Redesigning a Minibinder against Bacterial 8-oxo-dGTP Diphosphatase

The target is 8-oxo-dGTP diphosphatase from Bacilli, an enzyme that breaks down an oxidized nucleotide before it can be built into DNA. The binder is an 85-residue minibinder made of four helices.

Target sequence: MRYEITELTNMVLVIDKKNNKVLVEDRKNQNWPGYTFPGGHIEEDESFTVAAQREVFEETGLHVHNLTLNGIKQFSMTINVRFMCLLYSTTEFSGSLKSSAEGKVFWMNLDDLLANNRLADGLADVVKIMTSPELSEVQYSGKNPKFY
Starting binder sequence: GDDEFRELRRLRDKLSEADQEELLRRSADLYDDVVKKMYRRSRNGGDDPDEFYRFLLYASRDEIFDMQRDFNDAVLDLLREMLRR

A model of the two together, with the target as the first chain:
Amino acid sequence: MRYEITELTNMVLVIDKKNNKVLVEDRKNQNWPGYTFPGGHIEEDESFTVAAQREVFEETGLHVHNLTLNGIKQFSMTINVRFMCLLYSTTEFSGSLKSSAEGKVFWMNLDDLLANNRLADGLADVVKIMTSPELSEVQYSGKNPKFY
Amino acid sequence: GDDEFRELRRLRDKLSEADQEELLRRSADLYDDVVKKMYRRSRNGGDDPDEFYRFLLYASRDEIFDMQRDFNDAVLDLLREMLRR
Repeated sequence: MRYEITELTNMVLVIDKKNNKVLVEDRKNQNWPGYTFPGGHIEEDESFTVAAQREVFEETGLHVHNLTLNGIKQFSMTINVRFMCLLYSTTEFSGSLKSSAEGKVFWMNLDDLLANNRLADGLADVVKIMTSPELSEVQYSGKNPKFY
Repeated sequence: GDDEFRELRRLRDKLSEADQEELLRRSADLYDDVVKKMYRRSRNGGDDPDEFYRFLLYASRDEIFDMQRDFNDAVLDLLREMLRR
């Protein structure tokens, strides 16, 4: 069999280099509270790049450009079923922040984010991929991450 | 790939190619059911399709592990049913 079922998603780290901050979303959902990055599902026939730009705009009001694909977060749900999250970053954005129904959006220093007790579970692994040029993947086996 | 799926792969490999394709199709339905069940458990009766797919993007590692276990159980039952016929 040459196929498997794949859930396709993304996350985007938007970097304000001038002010040394990153774009953070504070999700208010009771099941997923905490600080995270914008992201979501890739729609049918949608370009991966366009999907990442769309999610950032829908959730934050910002237009982003020159995305770098830093790597992937993935795990098998079961045999032949996989979750994939494409991890992008960029320093190029325009527009004004607008919070959405999904949560408040704001700029925050990255080190402060990583030390914050509201940091969403697993986001540190994502940041590790996005900030380590030698890494391109995190794979979960059960609860344990493996980096490649 | 790790060994947590070894028994499932062993049973799958006993199926014909046609039945392996059927397993894939039925796994899509099981996937939807498993994710909806986990979302309802977390949301206390929520049923918004767009929200339950986002569940995986933001779920904790413990929640992902629980979902994997439930999914593996459902696939195992399906494999045993298909191998009996």

No laboratory measurement of binding supports anything below: structures and outcomes alike are computed, and whether any of these designs really binds is unknown.

The site has a greasy center, where the target's Phe75, Met77, Ile79, Val81 and Phe83 lie close together. To one side is the target's Trp32, with Arg27 and Glu102 nearby. Around the rim sit polar and charged groups, among them the target's Glu7, Asp121, Asp125, Ser141 and Lys143. In the starting model, binder helices 1, 2 and 4 supply most of the contacts to the center, while helix 3 covers the target's Gly39 to His41 and reaches toward Trp32. Each variant below is made from the running best and compared with it.

1. Binder Phe5, on helix 1, lies against the target's Ser76, Met77, Thr78 and Ile79. What happens with F5Y, which keeps the ring but adds a hydroxyl? Prediction: the variant roughly matches the running best, which stays in place. Tyr5 keeps only Thr78 and Ile79. Probably the ring's contacts with Ser76 and Met77 were worth little here.

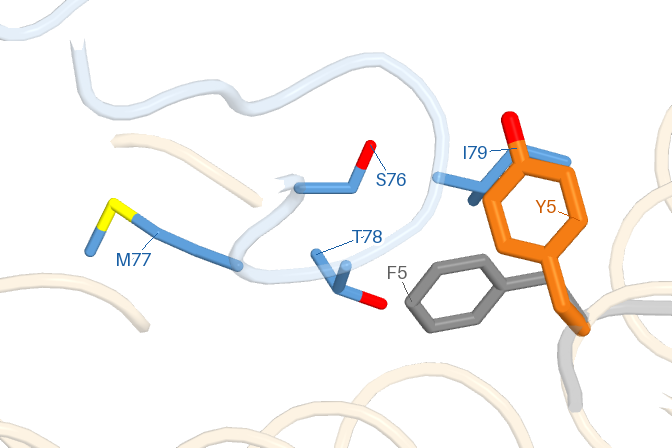
Close-up of F5Y, with the old side chain gray, the new one orange and the target's Ser76, Met77, Thr78 and Ile79 blue. Each close-up shows one of several predicted models, with close polar atoms joined by dashes; the text follows the consensus of the predictions, so the two can differ.

2. On helix 3, binder Phe55 grazes the target's Trp32, and binder Leu56 fills space beside the target's Met77 and Phe83. Can both take a different ring, as F55Y and L56F? Prediction: the pair underperforms the running best in silico and is dropped. Yet Tyr55 gains a fuller contact with Trp32, and Phe56 keeps both of its neighbors. The contacts don't explain the loss, and the two mutations can't be separated.

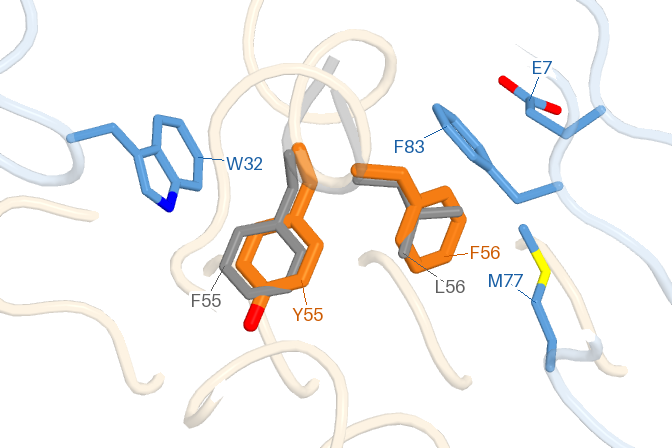
Close-up of F55Y and L56F, with the target's Glu7, Trp32, Met77 and Phe83.

3. Binder Glu51, on helix 3, only skims the target's Asn29 and Trp32. Does E51I, trading charge for grease, help? Prediction: it performs about as well as the running best, which is kept. Ile51 now rests on Trp32, a sensible match of apolar with aromatic, but binder Leu24 loses touch with the target's Met1 and Glu4, which may offset the gain.

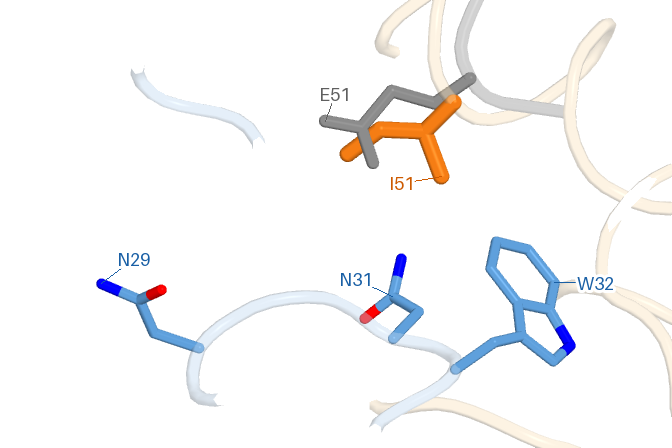
Close-up of E51I, with the target's Asn29, Asn31 and Trp32.

4. Binder Arg43, on helix 2, touches the target's Asn31; binder Phe65, on helix 4, covers the target's Gly142 and Lys143. What do R43T and F65D do together? Prediction: no real change in silico, so the running best stands. Thr43 reaches Asn31 and Trp32, and Asp65 keeps both of its neighbors. An acid beside Lys143 is a reasonable charge match, which may help make up for the lost ring.

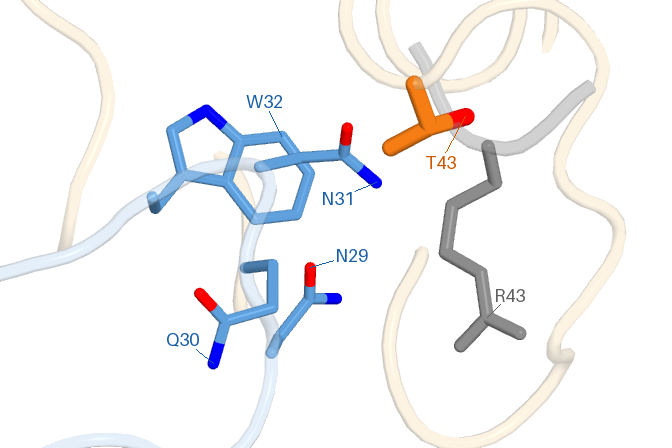
Close-up of R43T, with the target's Asn29, Gln30, Asn31 and Trp32.

5. Position 5 again, where binder Phe5 still meets the target's Ser76 to Ile79. Will F5R, a long charged chain, be accepted? Prediction: the variant is level with the running best, which is retained. Arg5 merely brushes the target's Ile79 and Ser141. As with tyrosine, little seems to be lost, so this edge position probably doesn't depend on an aromatic ring.

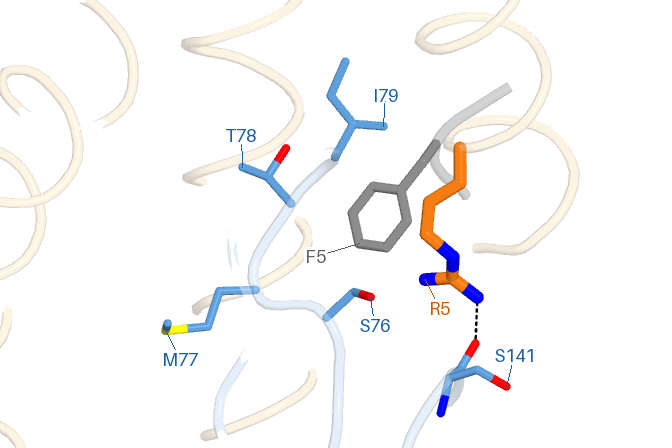
Close-up of F5R, with the target's Ser76, Met77, Thr78, Ile79 and Ser141.

6. Four mutations arrive together: Q20M, L24I, L56E and L57F. Binder Gln20 grazes the target's Met1, Leu24 sits among Met1, Tyr3, Glu4 and Ile5, Leu56 meets Met77 and Phe83, and Leu57 covers Met11, Gly39 and Gly40. Does the set hold? Prediction: it underperforms by a wide margin, and the running best remains. The model settles on no reliable placement, so there are no new contacts to read. Glutamate facing Met77 and Phe83 is a plausible culprit, but the set doesn't isolate it.

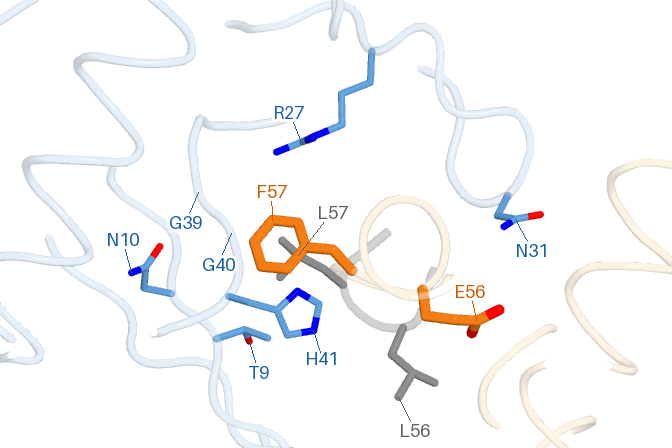
Close-up of L56E and L57F, with the target's Thr9, Asn10, Arg27, Asn31, Gly39, Gly40 and His41.

7. Binder Glu21, on helix 2, lightly touches the target's Met1, while binder Asn72, on helix 4, hydrogen-bonds to the target's Thr78. What follows from E21D with N72R? Prediction: the variant neither outperforms nor underperforms, and the running best is unchanged. Asp21 behaves like its predecessor, and Arg72 finds no lasting partner. The lost hydrogen bond is perhaps offset by new contacts from binder Tyr53 to the target's Thr9 and Gly40.

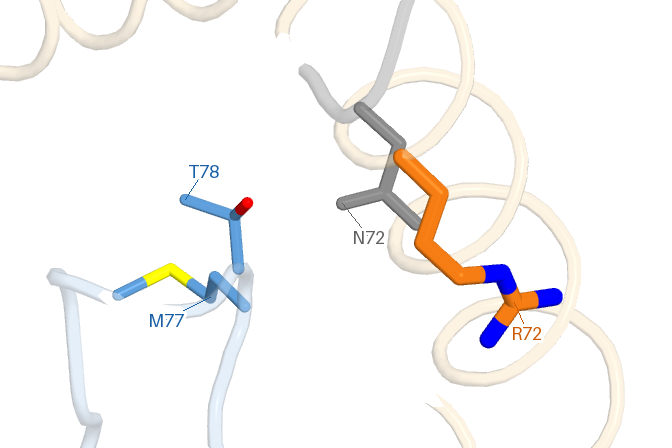
Close-up of N72R, with the target's Met77 and Thr78.

8. How much do the rim charges matter? R12E, R54G, R61G and E63V are made at once. Binder Arg12 touches the target's Ile79 and hydrogen-bonds to Asn80, Arg54 pairs with Glu102, Arg61 pairs with Asp121 and Asp125, and Glu63 touches nothing steadily. Prediction: surprisingly, the variant keeps pace with the running best, which still stands. Glu12, Gly61 and Val63 make only glancing contacts and Gly54 none. Binder Ser27 does gain a hydrogen bond to the target's Asn80. Perhaps these water-exposed charge pairs add little, though offsetting effects can't be excluded.

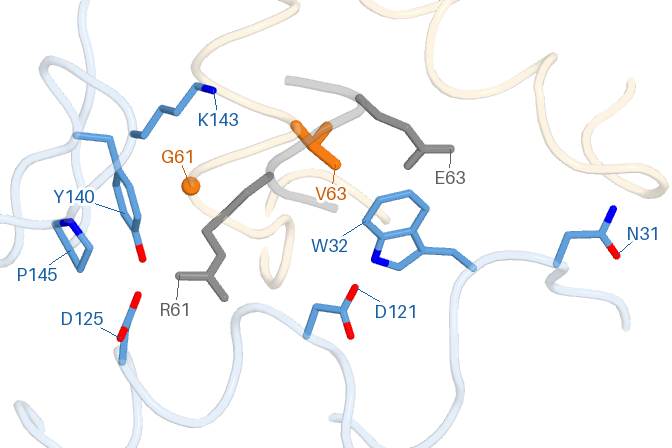
Close-up of R61G and E63V, with the target's Asn31, Trp32, Asp121, Asp125, Tyr140, Lys143 and Pro145.

9. Binder Phe55 only grazes the target's Trp32. Would F55M, flexible and still apolar, serve as well? Prediction: it does about equally well in silico, and the running best is kept. Met55 makes a fuller contact with Trp32, while binder Tyr53 loses its backbone hydrogen bond to the target's His41. Any apolar gain is probably balanced by such losses.

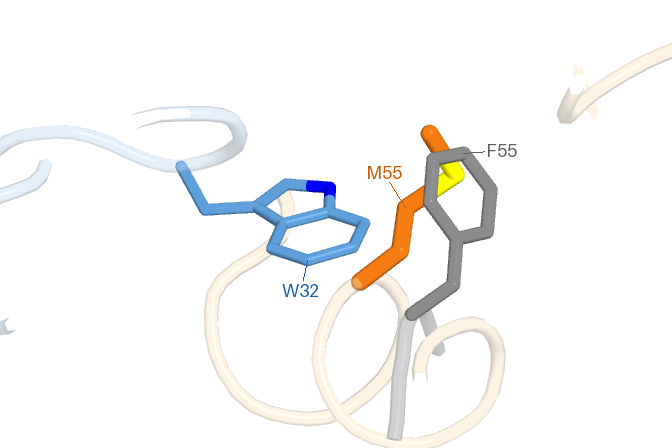
Close-up of F55M, with the target's Trp32.

10. Now L24K, S27K, E63F and M67E together. Binder Leu24 sits among the target's Met1, Tyr3, Glu4 and Ile5, Ser27 grazes Ile5 and Val81, Glu63 is free, and Met67 meets Met77. Can the interface absorb this? Prediction: no; the variant falls far short of the running best, which stays. Once more no trustworthy pose emerges. Placing charge at two apolar contacts, 24 and 67, is a likely problem, but blame can't be divided among the four.

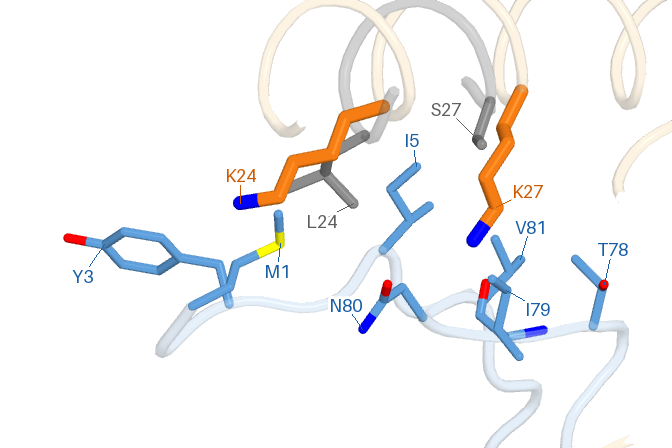
Close-up of L24K and S27K, laid onto the earlier design's pose, with the target's Met1, Tyr3, Ile5, Thr78, Ile79, Asn80 and Val81.

11. Binder Ser60, in the loop before helix 4, touches the target's Asp121; binder Phe71, on helix 4, spans Met77, Thr78 and Val81. How do S60V and F71L fare? Prediction: they underperform heavily, and the running best is not replaced. Val60 still meets Asp121, but the smaller Leu71 no longer reaches Val81, and binder Arg61 loses its links to Asp121. Less apolar coverage may contribute, yet these changes look modest beside so large a drop.

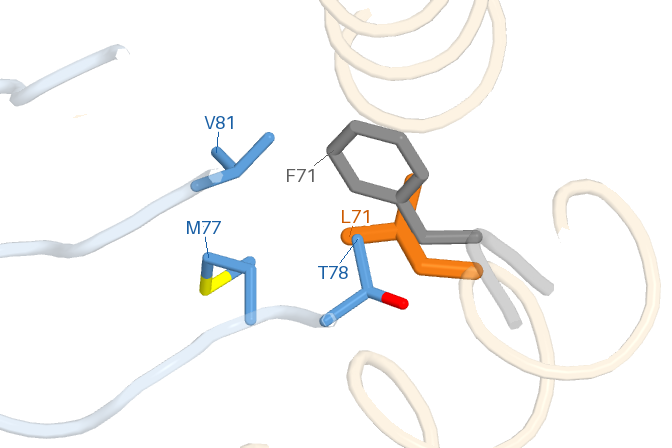
Close-up of F71L, with the target's Met77, Thr78 and Val81.

12. Binder Leu57 covers the target's Met11, Gly39 and Gly40, while binder Ala59 has no steady contact. Is there room for L57F and A59L? Prediction: the variant ties with the running best, which holds. Phe57 keeps its neighbors and adds Thr9; Leu59 just reaches Lys73 and Phe75. The site seems to accept the larger ring at 57, without clear profit.

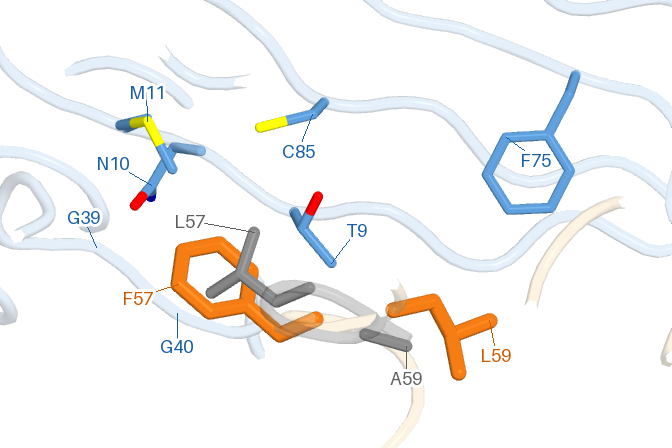
Close-up of L57F and A59L, with the target's Thr9, Asn10, Met11, Gly39, Gly40, Phe75 and Cys85.

13. Binder Ser27 grazes the target's Ile5 and Val81, and binder Asn72 hydrogen-bonds to Thr78. What do S27K and N72S bring? Prediction: the pair outperforms the running best in silico and becomes the new one. The Lys27 side chain hydrogen-bonds to the backbone of the target's Ile79 and lies along Val81, while Ser72 keeps the bond to Thr78. The longer, polar lysine may help, but the pair doesn't show which mutation matters.

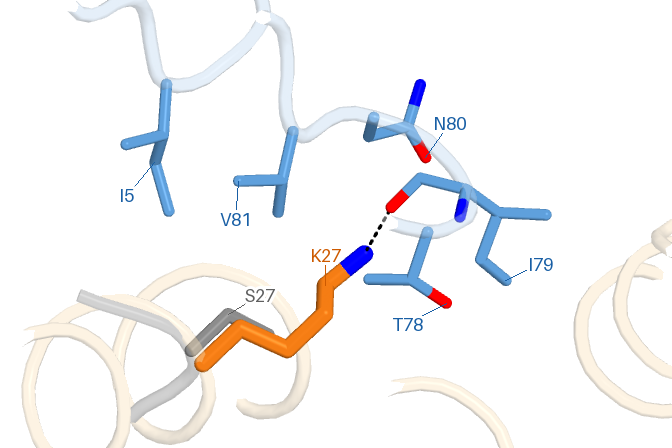
Close-up of S27K, with the target's Ile5, Thr78, Ile79, Asn80 and Val81.

14. Binder Tyr31, on helix 2, hydrogen-bonds to the target's Glu7 and touches Met77 and Val81. What does Y31F, the loss of one hydroxyl, cost? Prediction: a great deal; the variant underperforms the running best by far and is set aside. Phe31 still touches Glu7 and Met77 but cannot make the side-chain hydrogen bond. Leaving Glu7 without that polar partner is the likely reason, though binder Glu4 also loses its bond to the target's Ser141.

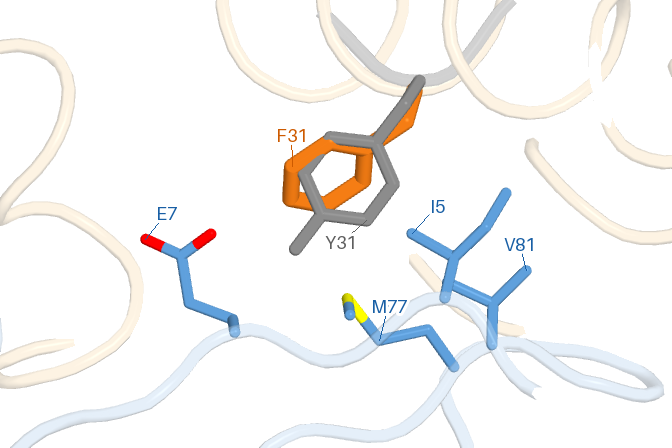
Close-up of Y31F, with the target's Ile5, Glu7, Met77 and Val81.

15. Binder Ile64, on helix 4, fits against the target's Phe75 and Tyr140. Is one carbon fewer, I64V, noticed? Prediction: yes; the variant underperforms, and the running best remains. Val64 keeps Phe75 but loses Tyr140. The shorter side chain probably covers too little apolar surface.

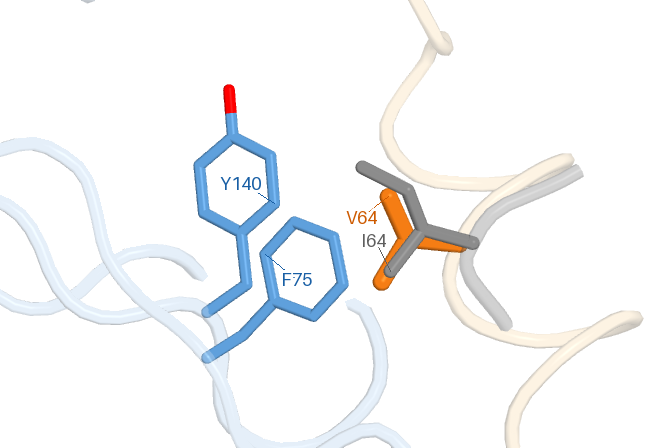
Close-up of I64V, with the target's Phe75 and Tyr140.

16. Binder Arg43 lies on the target's Asn31 and Trp32. Does R43Y improve on it? Prediction: it outperforms the running best and is carried forward. The Tyr43 side chain hydrogen-bonds to the backbone of the target's Glu102 and rests against that residue. A side chain both aromatic and polar plausibly suits this mixed patch better than arginine.

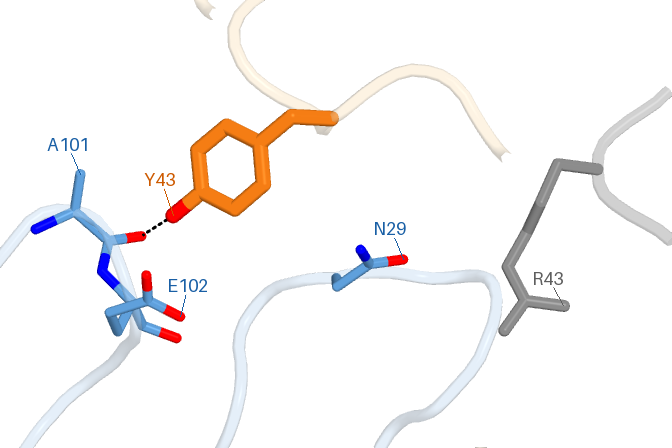
Close-up of R43Y, with the old binder laid onto the new pose and the target's Asn29, Ala101 and Glu102.

17. Binder Pro49, on helix 3, has no steady target contact. Is it therefore free to change to P49R? Prediction: far from it; the variant underperforms severely, and the running best stays. Arg49 barely reaches the target's Glu7, while binder Asp62 loses its salt bridge to Lys143. Direct contacts don't explain the size of the drop; an effect on the binder's own shape is possible.

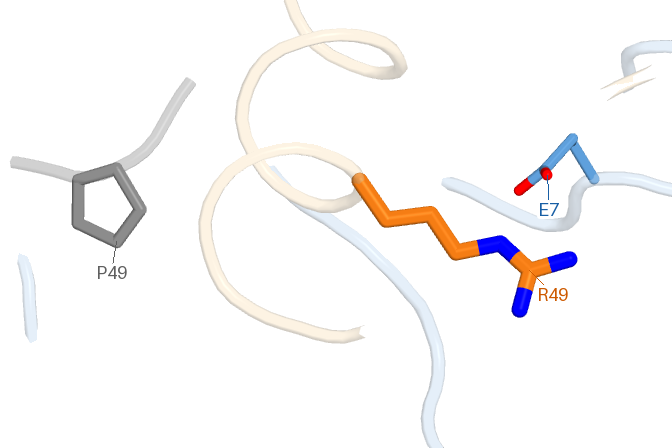
Close-up of P49R, with the old binder laid onto the new pose and the target's Glu7.

18. R25E, A28G, Y58N and M67L come together. Binder Arg25 is free, Ala28 grazes the target's Ile5, Tyr58 covers Arg27 and Trp32, and Met67 meets Met77. Does the set pay? Prediction: it underperforms, leaving the running best in place. Asn58 hydrogen-bonds to the target's Thr36 but gives up Arg27 and Trp32; the other three behave much as before. Losing the aromatic ring beside Trp32 is a likely cause, not an isolated one.

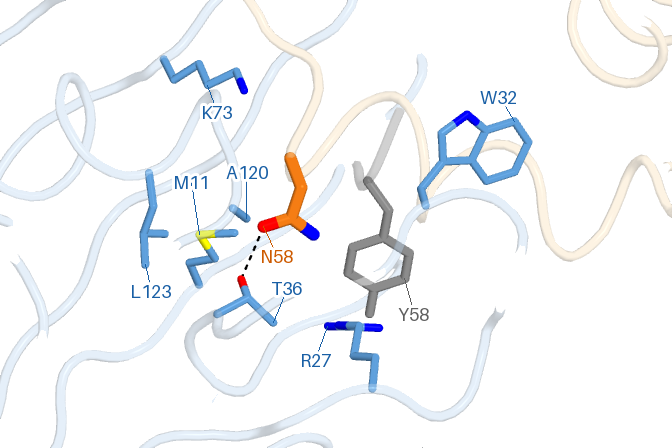
Close-up of Y58N, with the target's Met11, Arg27, Trp32, Thr36, Lys73, Ala120 and Leu123.

19. Finally, F5R, K27S, E51Q and L57M. Binder Phe5 touches the target's Ser76, Thr78 and Ile79, Lys27 hydrogen-bonds to the backbone of Ile79, Glu51 is free, and Leu57 meets Thr9, Gly40 and Phe83. Is the exchange worthwhile? Prediction: the variant outperforms the running best and replaces it. The binder shifts on the target. Arg5 and Ser27 hydrogen-bond to Ser141 and Asn80, Gln51 rests on Trp32, and Met57 spans Thr9, Met11, Gly39 and Gly40. Better-matched polar groups at the rim may contribute, but no single mutation can take the credit.

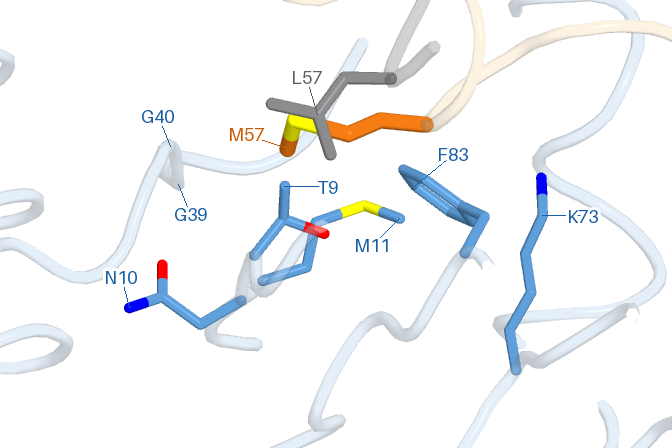
Close-up of L57M, with the target's Thr9, Asn10, Met11, Gly39, Gly40, Lys73 and Phe83.

This last variant is the overall best, and it is predicted to outperform the starting design by a wide margin. It differs from the start by F5R, R43Y, E51Q, L57M and N72S; position 27 has returned to serine.

Final binder sequence: GDDERRELRRLRDKLSEADQEELLRRSADLYDDVVKKMYRRSYNGGDDPDQFYRFLMYASRDEIFDMQRDFSDAVLDLLREMLRR

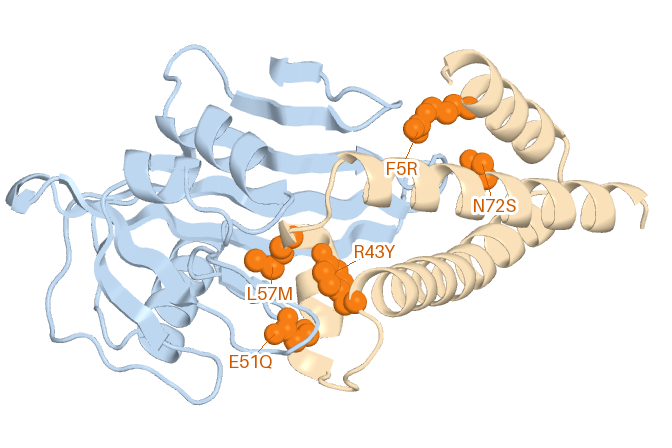
The whole final complex, target pale blue and binder pale orange, with the side chains that differ from the start as orange spheres.

What does this target want from a binder? The predictions favor an apolar core facing the target's Phe75, Met77, Ile79 and Phe83, supplied by binder positions 56, 64, 67 and 71. Isoleucine at 64 is supported by a single mutation; leucine at 56 and phenylalanine at 71 rest on variants with several changes. Both sets that put an acid into this core, at 56 or 67, did very badly, so charge there is best avoided.

Tyrosine at 31 is the clearest polar requirement, since it answers the target's Glu7 while touching the greasy center. Tyrosine is also favored at 43, near Asn31, Trp32 and Glu102, and probably at 58, beside Trp32. Position 57 accepts leucine, phenylalanine or methionine over the target's glycines, and 55 accepts phenylalanine or methionine.

The rim is more forgiving. Position 5 tolerates phenylalanine, tyrosine or arginine, position 27 works as serine or lysine, and position 72 gains no contact from arginine. Rim salt bridges look helpful in the models, yet removing several at once cost nothing visible. Lastly, a residue without contacts isn't always free to change: the predictions favor keeping proline at 49.